Interviewer: The target is the crossover junction endodeoxyribonuclease RuvC from Thermodesulfobacteriota.

Target sequence: MRVLGIDPGSRVTGFGLVEKGDVPLAWGVIRLKEKDLAQRLFRIYSEILAIIKQFEPEVIAFEEVIPETYPRAALKLGQAQGAALLAAAHAKIPVFFYHPLEIKKAITGYGNASKEQLRYMVINILGLEEELPVDASDALSVALYHLQNHKWENVSSS

Starting minibinder: HFNTKQIKEEFIKAFREAGFSDEEIKLIFKTLAEQGYPIFGAIKQIDQDVEIEPNPSEKMLKQVIEKLIKEAREIIANQ

The two are predicted to dock like this:
């Protein structure tokens, strides 16, 4: 099972590819300098589609976008995620959405863990270097969560 | 894991080992870029609005290269 995790953002989008057995196959960030939002969204779509064609994931995993105190920020996150979703749809790759608190709790043991605590755990689980960008670690954590917690006949606490 | 410079070097090396001339390699990279087959950072030196560092493992890079050699042969055959 090869899972692509996506951490969408209109300026910086993280991605991480993990294979069954916690094997990191690729990760990185897409930094978009274009001022026009529509062009950035189109670029997210085309770059994620290219990642899918090159790395051939079987599944794409996302965090759910949860509206919070700042609904305009959540709206922009949803727009960026929508662009990535279109790439997945174009490539006919199944997508899954996971709750952010469940991802943090599964990876770190705490639902209220900091981003740095999550990054540290991702590095240790995958045997990576400390230079891992936060956006890439967030993307890798979603992929890890899918591999460890997706509905294979091992679901003992649903 | 491989950075963008290392990825470029590995692609050029692999295409030479597959028997492509330097002129053919230039055409292959141009055609792949035009078709939206980005070898992230390795080909996209023109686009200043996008920066990508894909950091593939050796296993992943070998798989990508094998796929691209197949595409490269089709590109040259359809000249």
């Amino acid at each position: 099972m090869r899972v692509l995790g996506i951490d969408p953002g209109s300026r910086v989008t993280g991605f991480g590819l993990v294979e069954k057995g916690d094997v990191p196959l690729a990760w990185g960030v897409i930094r978009l300098k274009e001022k026009d939002l529509a062009q950035r969204l189109f670029r997210i779509y085309s770059e994620i589609l290219a990642i899918i064609k090159q790395f051939e994931p079987e599944v794409i995993a996302f965090e759910e976008v949860i509206p919070e105190t700042y609904p305009r920020a959540a709206l922009k996150l949803g727009q960026a995620q929508g662009a990535a979703l279109l790439a997945a749809a174009h490539a006919k790759i199944p997508v899954f959405f996971y709750h952010p608190l469940e991802i943090k709790k599964a990876i770190t043991g705490y639902g209220n863990a900091s981003k740095e605590q999550l990054r540290y755990m991702v590095i240790n689980i995958l045997g990576l270097e400390e230079e891992l960008p936060v956006d890439a670690s967030d993307a890798l954590s979603v992929a890890l969560y899918h591999l460890q917690n997706h509905k294979w006949e091992n679901v003992s606490s649903s | 894991h491989f950075n963008t410079k290392q990825i470029k070097e590995e692609f050029i090396k692999a295409f030479r080992e597959a028997g492509f001339s330097d002129e053919e390699i230039k055409l292959i990279f141009k055609t792949l870029a035009e078709q939206g087959y980005p070898i992230f950072g390795a080909i996209k030196q023109i686009d200043q609005d996008v920066e990508i560092e894909p950091n593939p493992s050796e296993k992943m890079l070998k798989q990508v290269i094998e796929k691209l050699i197949k595409e490269a042969r089709e590109i040259i055959a359809n000249q």

Designer: Every structure and outcome here is a computed prediction, with no laboratory measurement behind it.

Interviewer: What does E51D/I52V do to the binder?

Designer: Glu51 pairs its backbone with the target's Arg31 and forms a salt bridge with its Lys33, while Ile52 rests against target Phe15, Ile30 and Glu47. Predicted affinity decreases, and no reliable pose emerges. Shortening both side chains may loosen this stretch, though neither can be blamed alone.

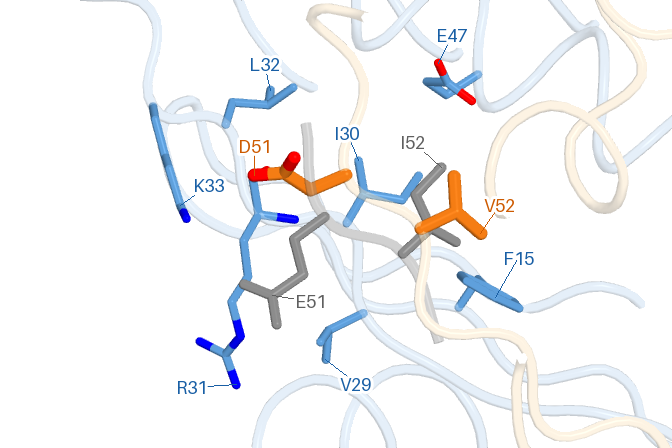
E51D/I52V is overlaid on the earlier pose near target Phe15, Ile30, Arg31 and Lys33, with old side chains gray, new ones orange and target residues blue. Throughout, dashed lines are the polar contacts of just the one model drawn; the description keeps to bonds found in a majority of the models.

Interviewer: How about F40Y/Q48L?

Designer: Phe40, in the binder's third helix, lies against target Ile51 and Gln54; Gln48, in a loop, grazes target Lys33. The pair lowers predicted affinity and leaves the binder's placement uncertain. One possibility is that tyrosine's hydroxyl suits that partly hydrophobic patch poorly.

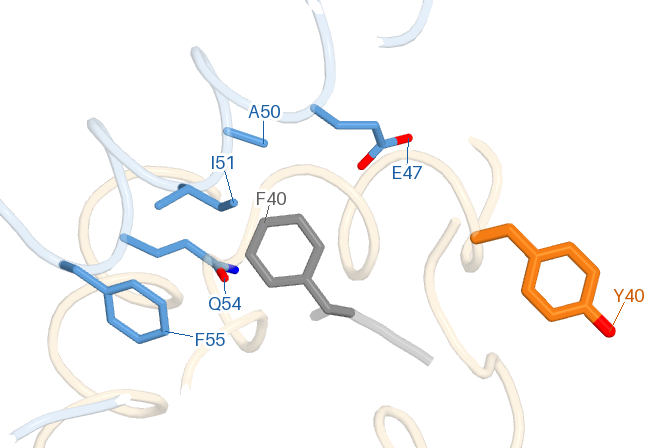
F40Y is overlaid on the earlier pose beside target Ile51 and Gln54.

Interviewer: And N55F?

Designer: Asn55, on the binder's strand, hydrogen bonds to the backbone of target Trp27 through both backbone and side chain. Predicted affinity decreases, without a dependable pose. Phenylalanine cannot make that side-chain bond, which probably matters.

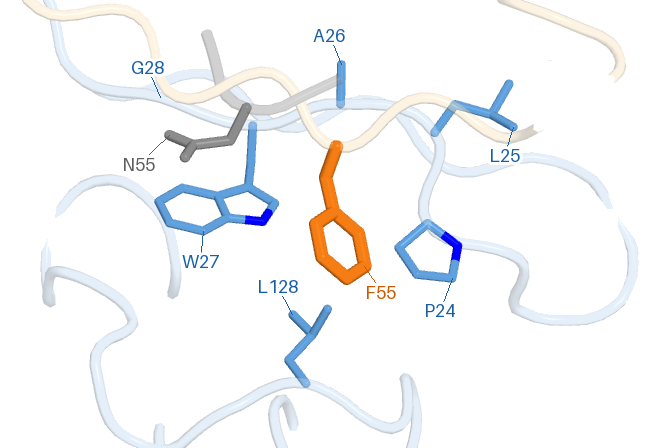
N55F is shown with target Leu25, Ala26 and Trp27.

Interviewer: What happens with D49Y?

Designer: The binder's loop residue Asp49 has a backbone bond to target Lys33 and sits against the like-charged Glu34. Predicted affinity hardly moves, so the start remains the running best. Tyr49 keeps both contacts without the repulsion, suggesting that it costs little.

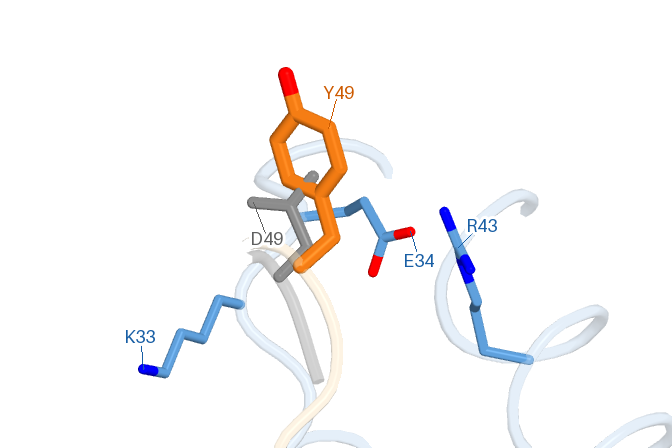
D49Y appears with target Lys33, Glu34 and Arg43.

Interviewer: What about P56M/Q63E?

Designer: Pro56, on the strand, only brushes target Leu25, Ala26 and Phe55. Gln63, in the fourth helix, hydrogen bonds to target Arg2. Predicted affinity increases greatly, making this the running best. Met56 settles against target Phe55, Glu63 forms a salt bridge with Arg2, and binder Glu53 gains contact with target Arg31. Hydrophobic burial and charge pairing could both contribute.

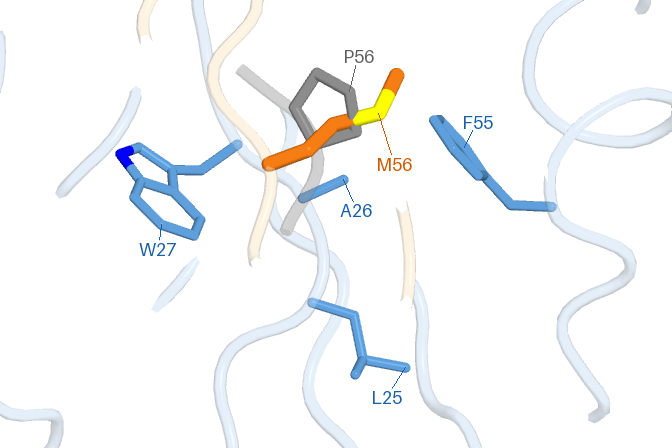
P56M is shown among target Leu25, Ala26, Trp27 and Phe55.

Interviewer: On that design, what does P54Y/L68N do?

Designer: Pro54, on the strand, lightly touches target Phe15 and Trp27, and Leu68, in the fourth helix, has no consistent partner. Predicted affinity increases, and both substitutions carry forward. Tyr54 meets target Phe15 and Phe55, while Asn68 just reaches target Gln54. Better coverage of the aromatic patch is a plausible cause, though this round cannot separate the two.

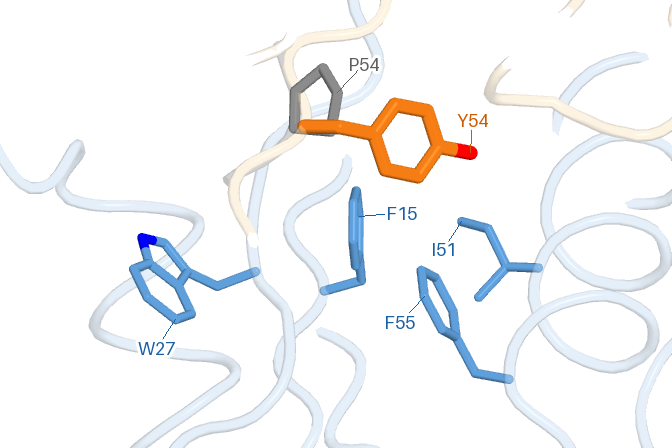
P54Y appears with target Phe15, Trp27, Ile51 and Phe55.

Interviewer: How does E51F fare?

Designer: Binder Glu51 lies along target Arg31, their backbones hydrogen bonded. Predicted affinity is about level, so the running best stands. Phe51 preserves both interactions, which apparently need no negative charge.

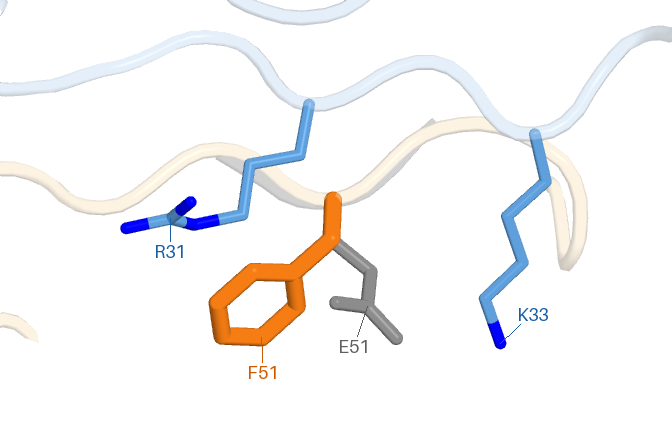
E51F is shown beside target Arg31 and Lys33.

Interviewer: And I52M/E53L?

Designer: Both are on the strand. Ile52 touches target Ile30 and Glu47; Glu53 pairs with target Val29 and bridges to Arg31. There is a large decrease in predicted affinity. The new residues keep the packing and backbone bond, but the Arg31 salt bridge disappears, as do links to target Lys53, Arg43 and Lys33. Losing the charge pair, or isoleucine's strand-favoring branched shape, could be responsible.

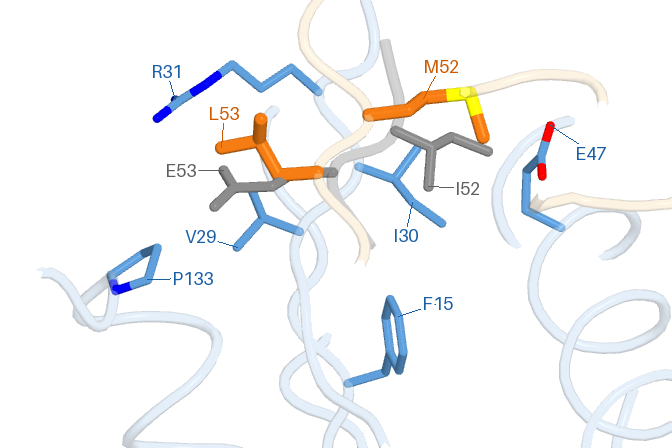
I52M/E53L appears with target Val29, Ile30, Arg31 and Glu47.

Interviewer: What comes of D47P/K67M?

Designer: Asp47, in a loop, forms a salt bridge with target Arg43. Lys67, in the fourth helix, forms one with target Glu56 and bonds to the backbone of Lys53. Predicted affinity holds steady, and neither substitution is kept. Pro47 has no stable contact and Met67 skims target Gln54, but binder Asp49 takes over Arg43 and binder Val50 meets target Glu47, perhaps compensating.

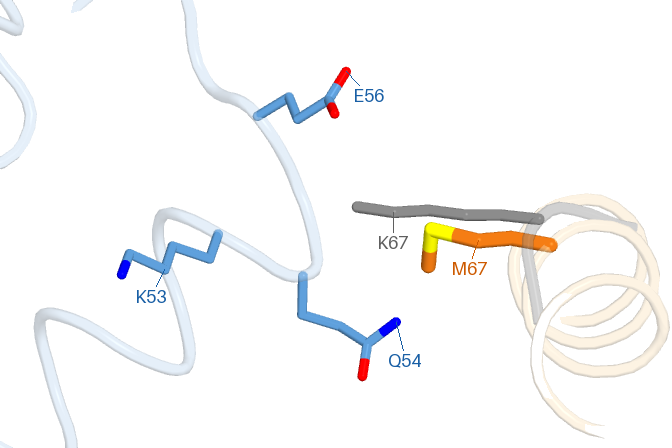
K67M is shown with target Lys53, Gln54 and Glu56.

Interviewer: What about S57I/E63D?

Designer: Ser57, just past the strand, makes a backbone bond with target Leu25, and Glu63 pairs with target Arg2. Predicted affinity decreases sharply, and the binder cannot be placed with confidence. A bulky isoleucine might distort the loop, or the shorter aspartate might reach Arg2 less comfortably.

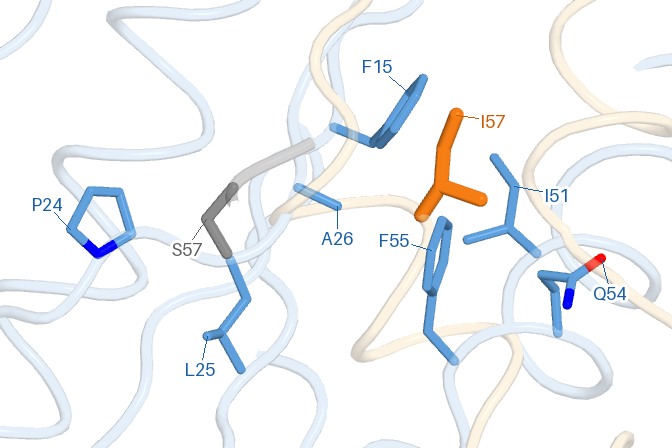
S57I is overlaid on the earlier pose near target Pro24, Leu25 and Ala26.

Interviewer: How does Y37N/V50A compare?

Designer: These are loop positions: Tyr37 leans on target Lys53 and Gln54, and Val50 on target Leu32 and Arg43. Predicted affinity is essentially unchanged, so the pair is left behind. Asn37 hydrogen bonds to Gln54, and Ala50 scarcely reaches target Lys33. Binder Asp49 gains a salt bridge to Lys33, but the one to Arg43 goes and binder Glu51 nears the like-charged target Glu34. Gains and losses may cancel.

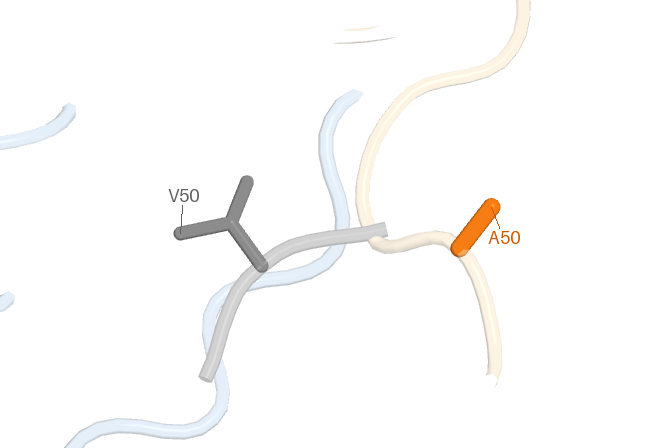
V50A is shown with the old binder overlaid on the new pose and no target residue close enough to draw.

Interviewer: And H1R/K59Y?

Designer: His1, at the binder's tip, touches target Trp27. Lys59, in the fourth helix, bridges to target Glu19 while sitting near Arg2. Predicted affinity decreases. Arg1 adds contacts with target Leu128 and the backbone of Gly127, and Tyr59 lies on target Leu25. The lost salt bridge may outweigh these additions.

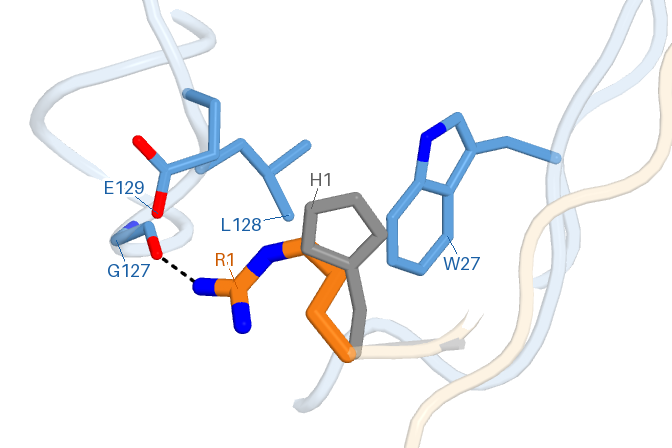
H1R appears with target Trp27, Gly127 and Leu128.

Interviewer: What does G36I/S57P do?

Designer: Gly36, in a loop, grazes target Ala50, and Ser57 has its backbone bond to target Leu25. The result is a decrease in predicted affinity. Ile36 brushes target Lys53, while Pro57 touches Leu25 and Trp27 but loses the bond. Binder Lys59 also parts from target Glu19. Proline has no backbone amide hydrogen to donate, a likely factor, although replacing the flexible glycine could matter too.

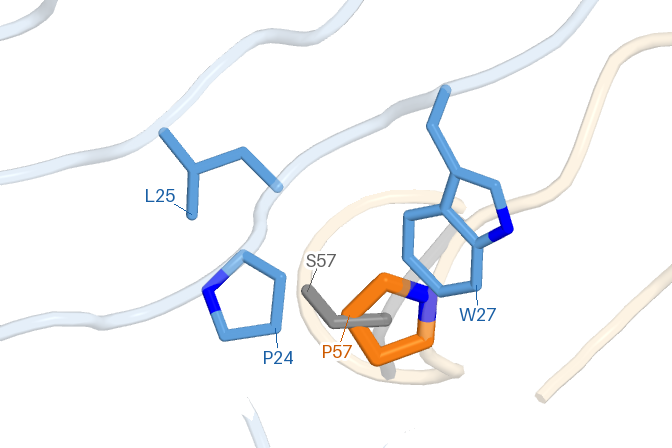
S57P is shown beside target Pro24, Leu25 and Trp27.

Interviewer: How about I39M?

Designer: Ile39, in the third helix, rests on target Gln54. Predicted affinity stays much the same, and isoleucine remains. Met39 makes the same contact, so either hydrophobic shape seems acceptable.

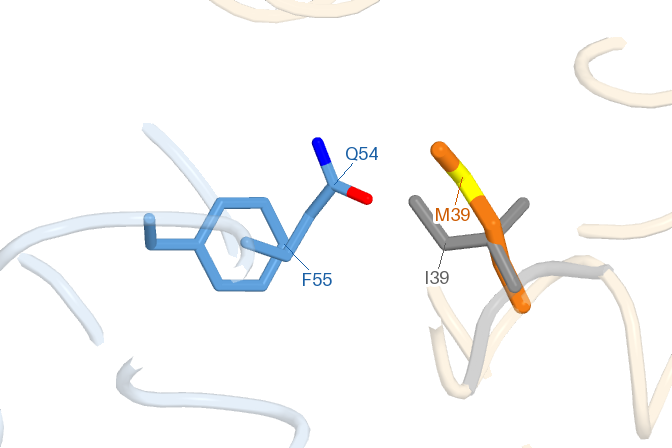
I39M appears with target Gln54 and Phe55.

Interviewer: What happens with Y37N/V50Q?

Designer: Tyr37 still contacts target Lys53 and Gln54, and Val50 target Leu32 and Arg43. Predicted affinity increases, giving a new running best. Asn37 and Gln50 only skim target Gln54 and Arg31, respectively. Binder Asp49 trades its backbone bond with target Lys33 for a salt bridge, and binder Glu51 replaces Asp47 as the partner of Arg43. Only position 50 distinguishes this from Y37N/V50A, so glutamine is favored over alanine here, perhaps through how it arranges the loop's charges.

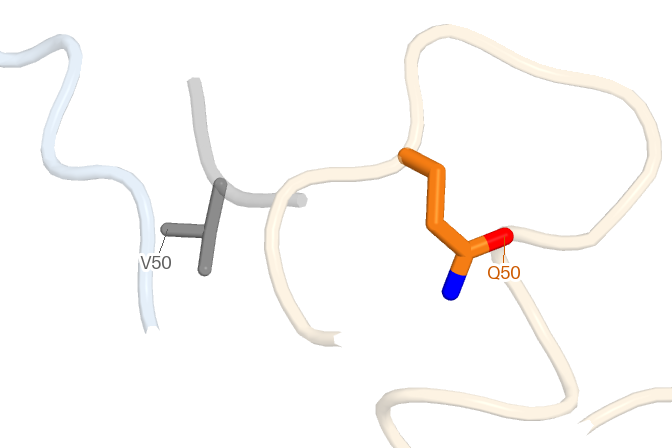
V50Q is shown with the old binder superimposed on the new pose and no target residue near enough to include.

Interviewer: And E53R/E63D?

Designer: Glu53 and Glu63 form salt bridges with target Arg31 and Arg2, respectively. This round decreases predicted affinity. Arg53 keeps its backbone bond to target Val29 but cannot pair with Arg31, whereas Asp63 retains its bridge. That points toward the charge reversal, without clearing the shorter acid.

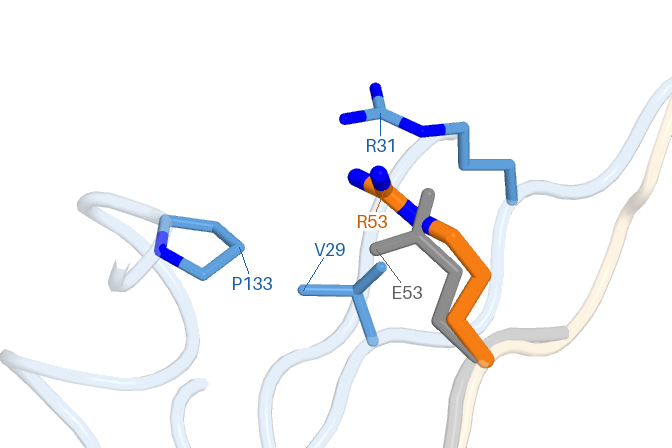
E53R appears with target Val29, Arg31 and Pro133.

Interviewer: What does Y54I do?

Designer: Tyr54 reaches from the strand to target Phe15, Ile51 and Phe55. A large increase in predicted affinity makes this the running best. Of those partners, Ile54 keeps only Phe15. Elsewhere, binder Asn37 settles on target Gln54 and binder Ile52 leaves target Ile30. The contacts alone do not explain the gain; a compact, branched side chain may support the strand and fit better than a large polar-tipped ring.

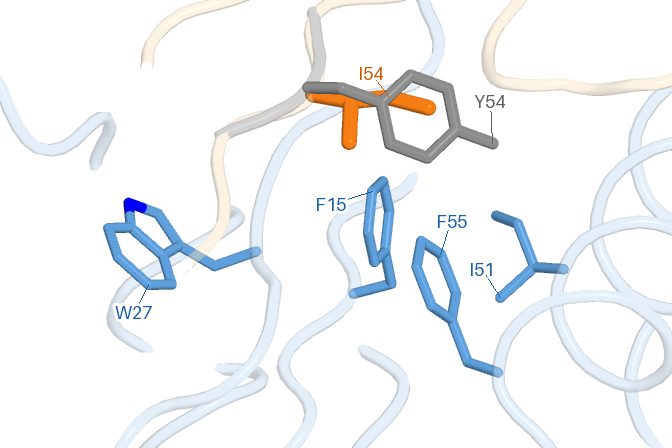
Y54I is shown among target Phe15, Trp27, Ile51 and Phe55.

Interviewer: How does K59R fare?

Designer: Binder Lys59 pairs with target Glu19, close to the target's positive Arg2. Predicted affinity shows no real change, so lysine stays. Arg59 has the same attraction and repulsion, suggesting that either positive side chain serves.

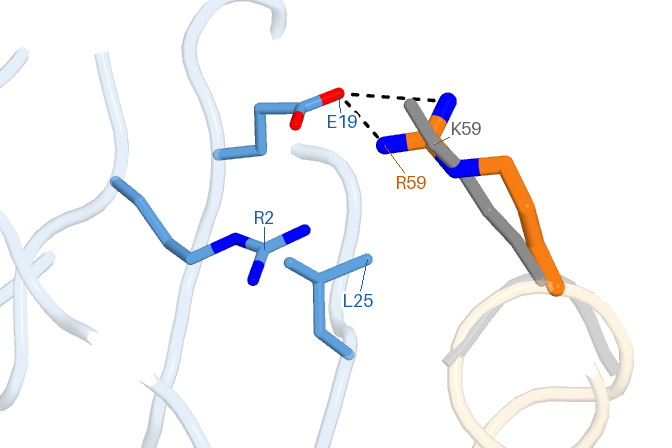
K59R appears with target Arg2, Glu19 and Leu25.

Interviewer: Which design ranks highest overall?

Designer: The one carrying Y37N/V50Q/P54I/P56M/Q63E/L68N relative to the start. Its predicted affinity is far higher, and its interface is modelled with confidence.

Its sequence: HFNTKQIKEEFIKAFREAGFSDEEIKLIFKTLAEQGNPIFGAIKQIDQDQEIEINMSEKMLKEVIEKNIKEAREIIANQ

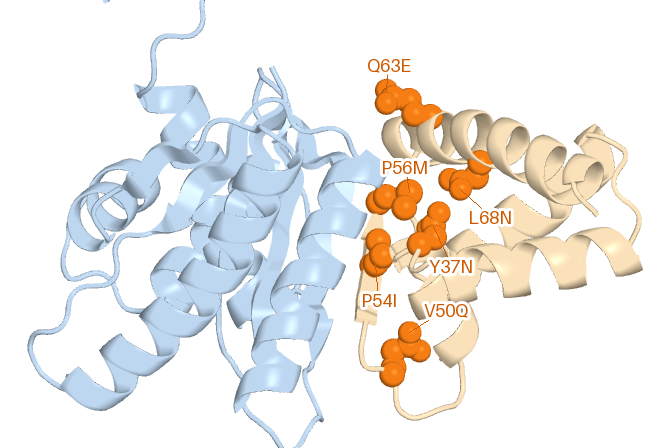
The whole complex is shown with the target pale blue, the binder pale orange and side chains that differ from the start as orange spheres.

Interviewer: What does this target want from a binder?

Designer: The predictions favor an extended segment running along the target's strand, with binder positions 51, 53, 55 and 57 making backbone bonds to target Arg31, Val29, Trp27 and Leu25. Within it, they favor hydrophobic side chains at 54 and 56: isoleucine against target Phe15 and, with less direct evidence, methionine against target Phe55. Binder Pro38, Ile39, Met60 and Val64 add packing against the target helix that carries Phe55.

Around that core, they favor complementary charges: glutamates at binder positions 53 and 63 for target Arg31 and Arg2, a positive residue at 59 for target Glu19, and an acidic loop facing target Lys33 and Arg43. Binder positions 39, 47, 49 and 67 appear more tolerant.

They argue against swapping the binder's hydrogen-bonding Asn55 for phenylalanine. Variants that replace its Ile52, remove the charge at 53 or 59, shorten Glu63, or put isoleucine or proline at 57 also have lower predicted affinity, though each of those warnings rests on paired substitutions.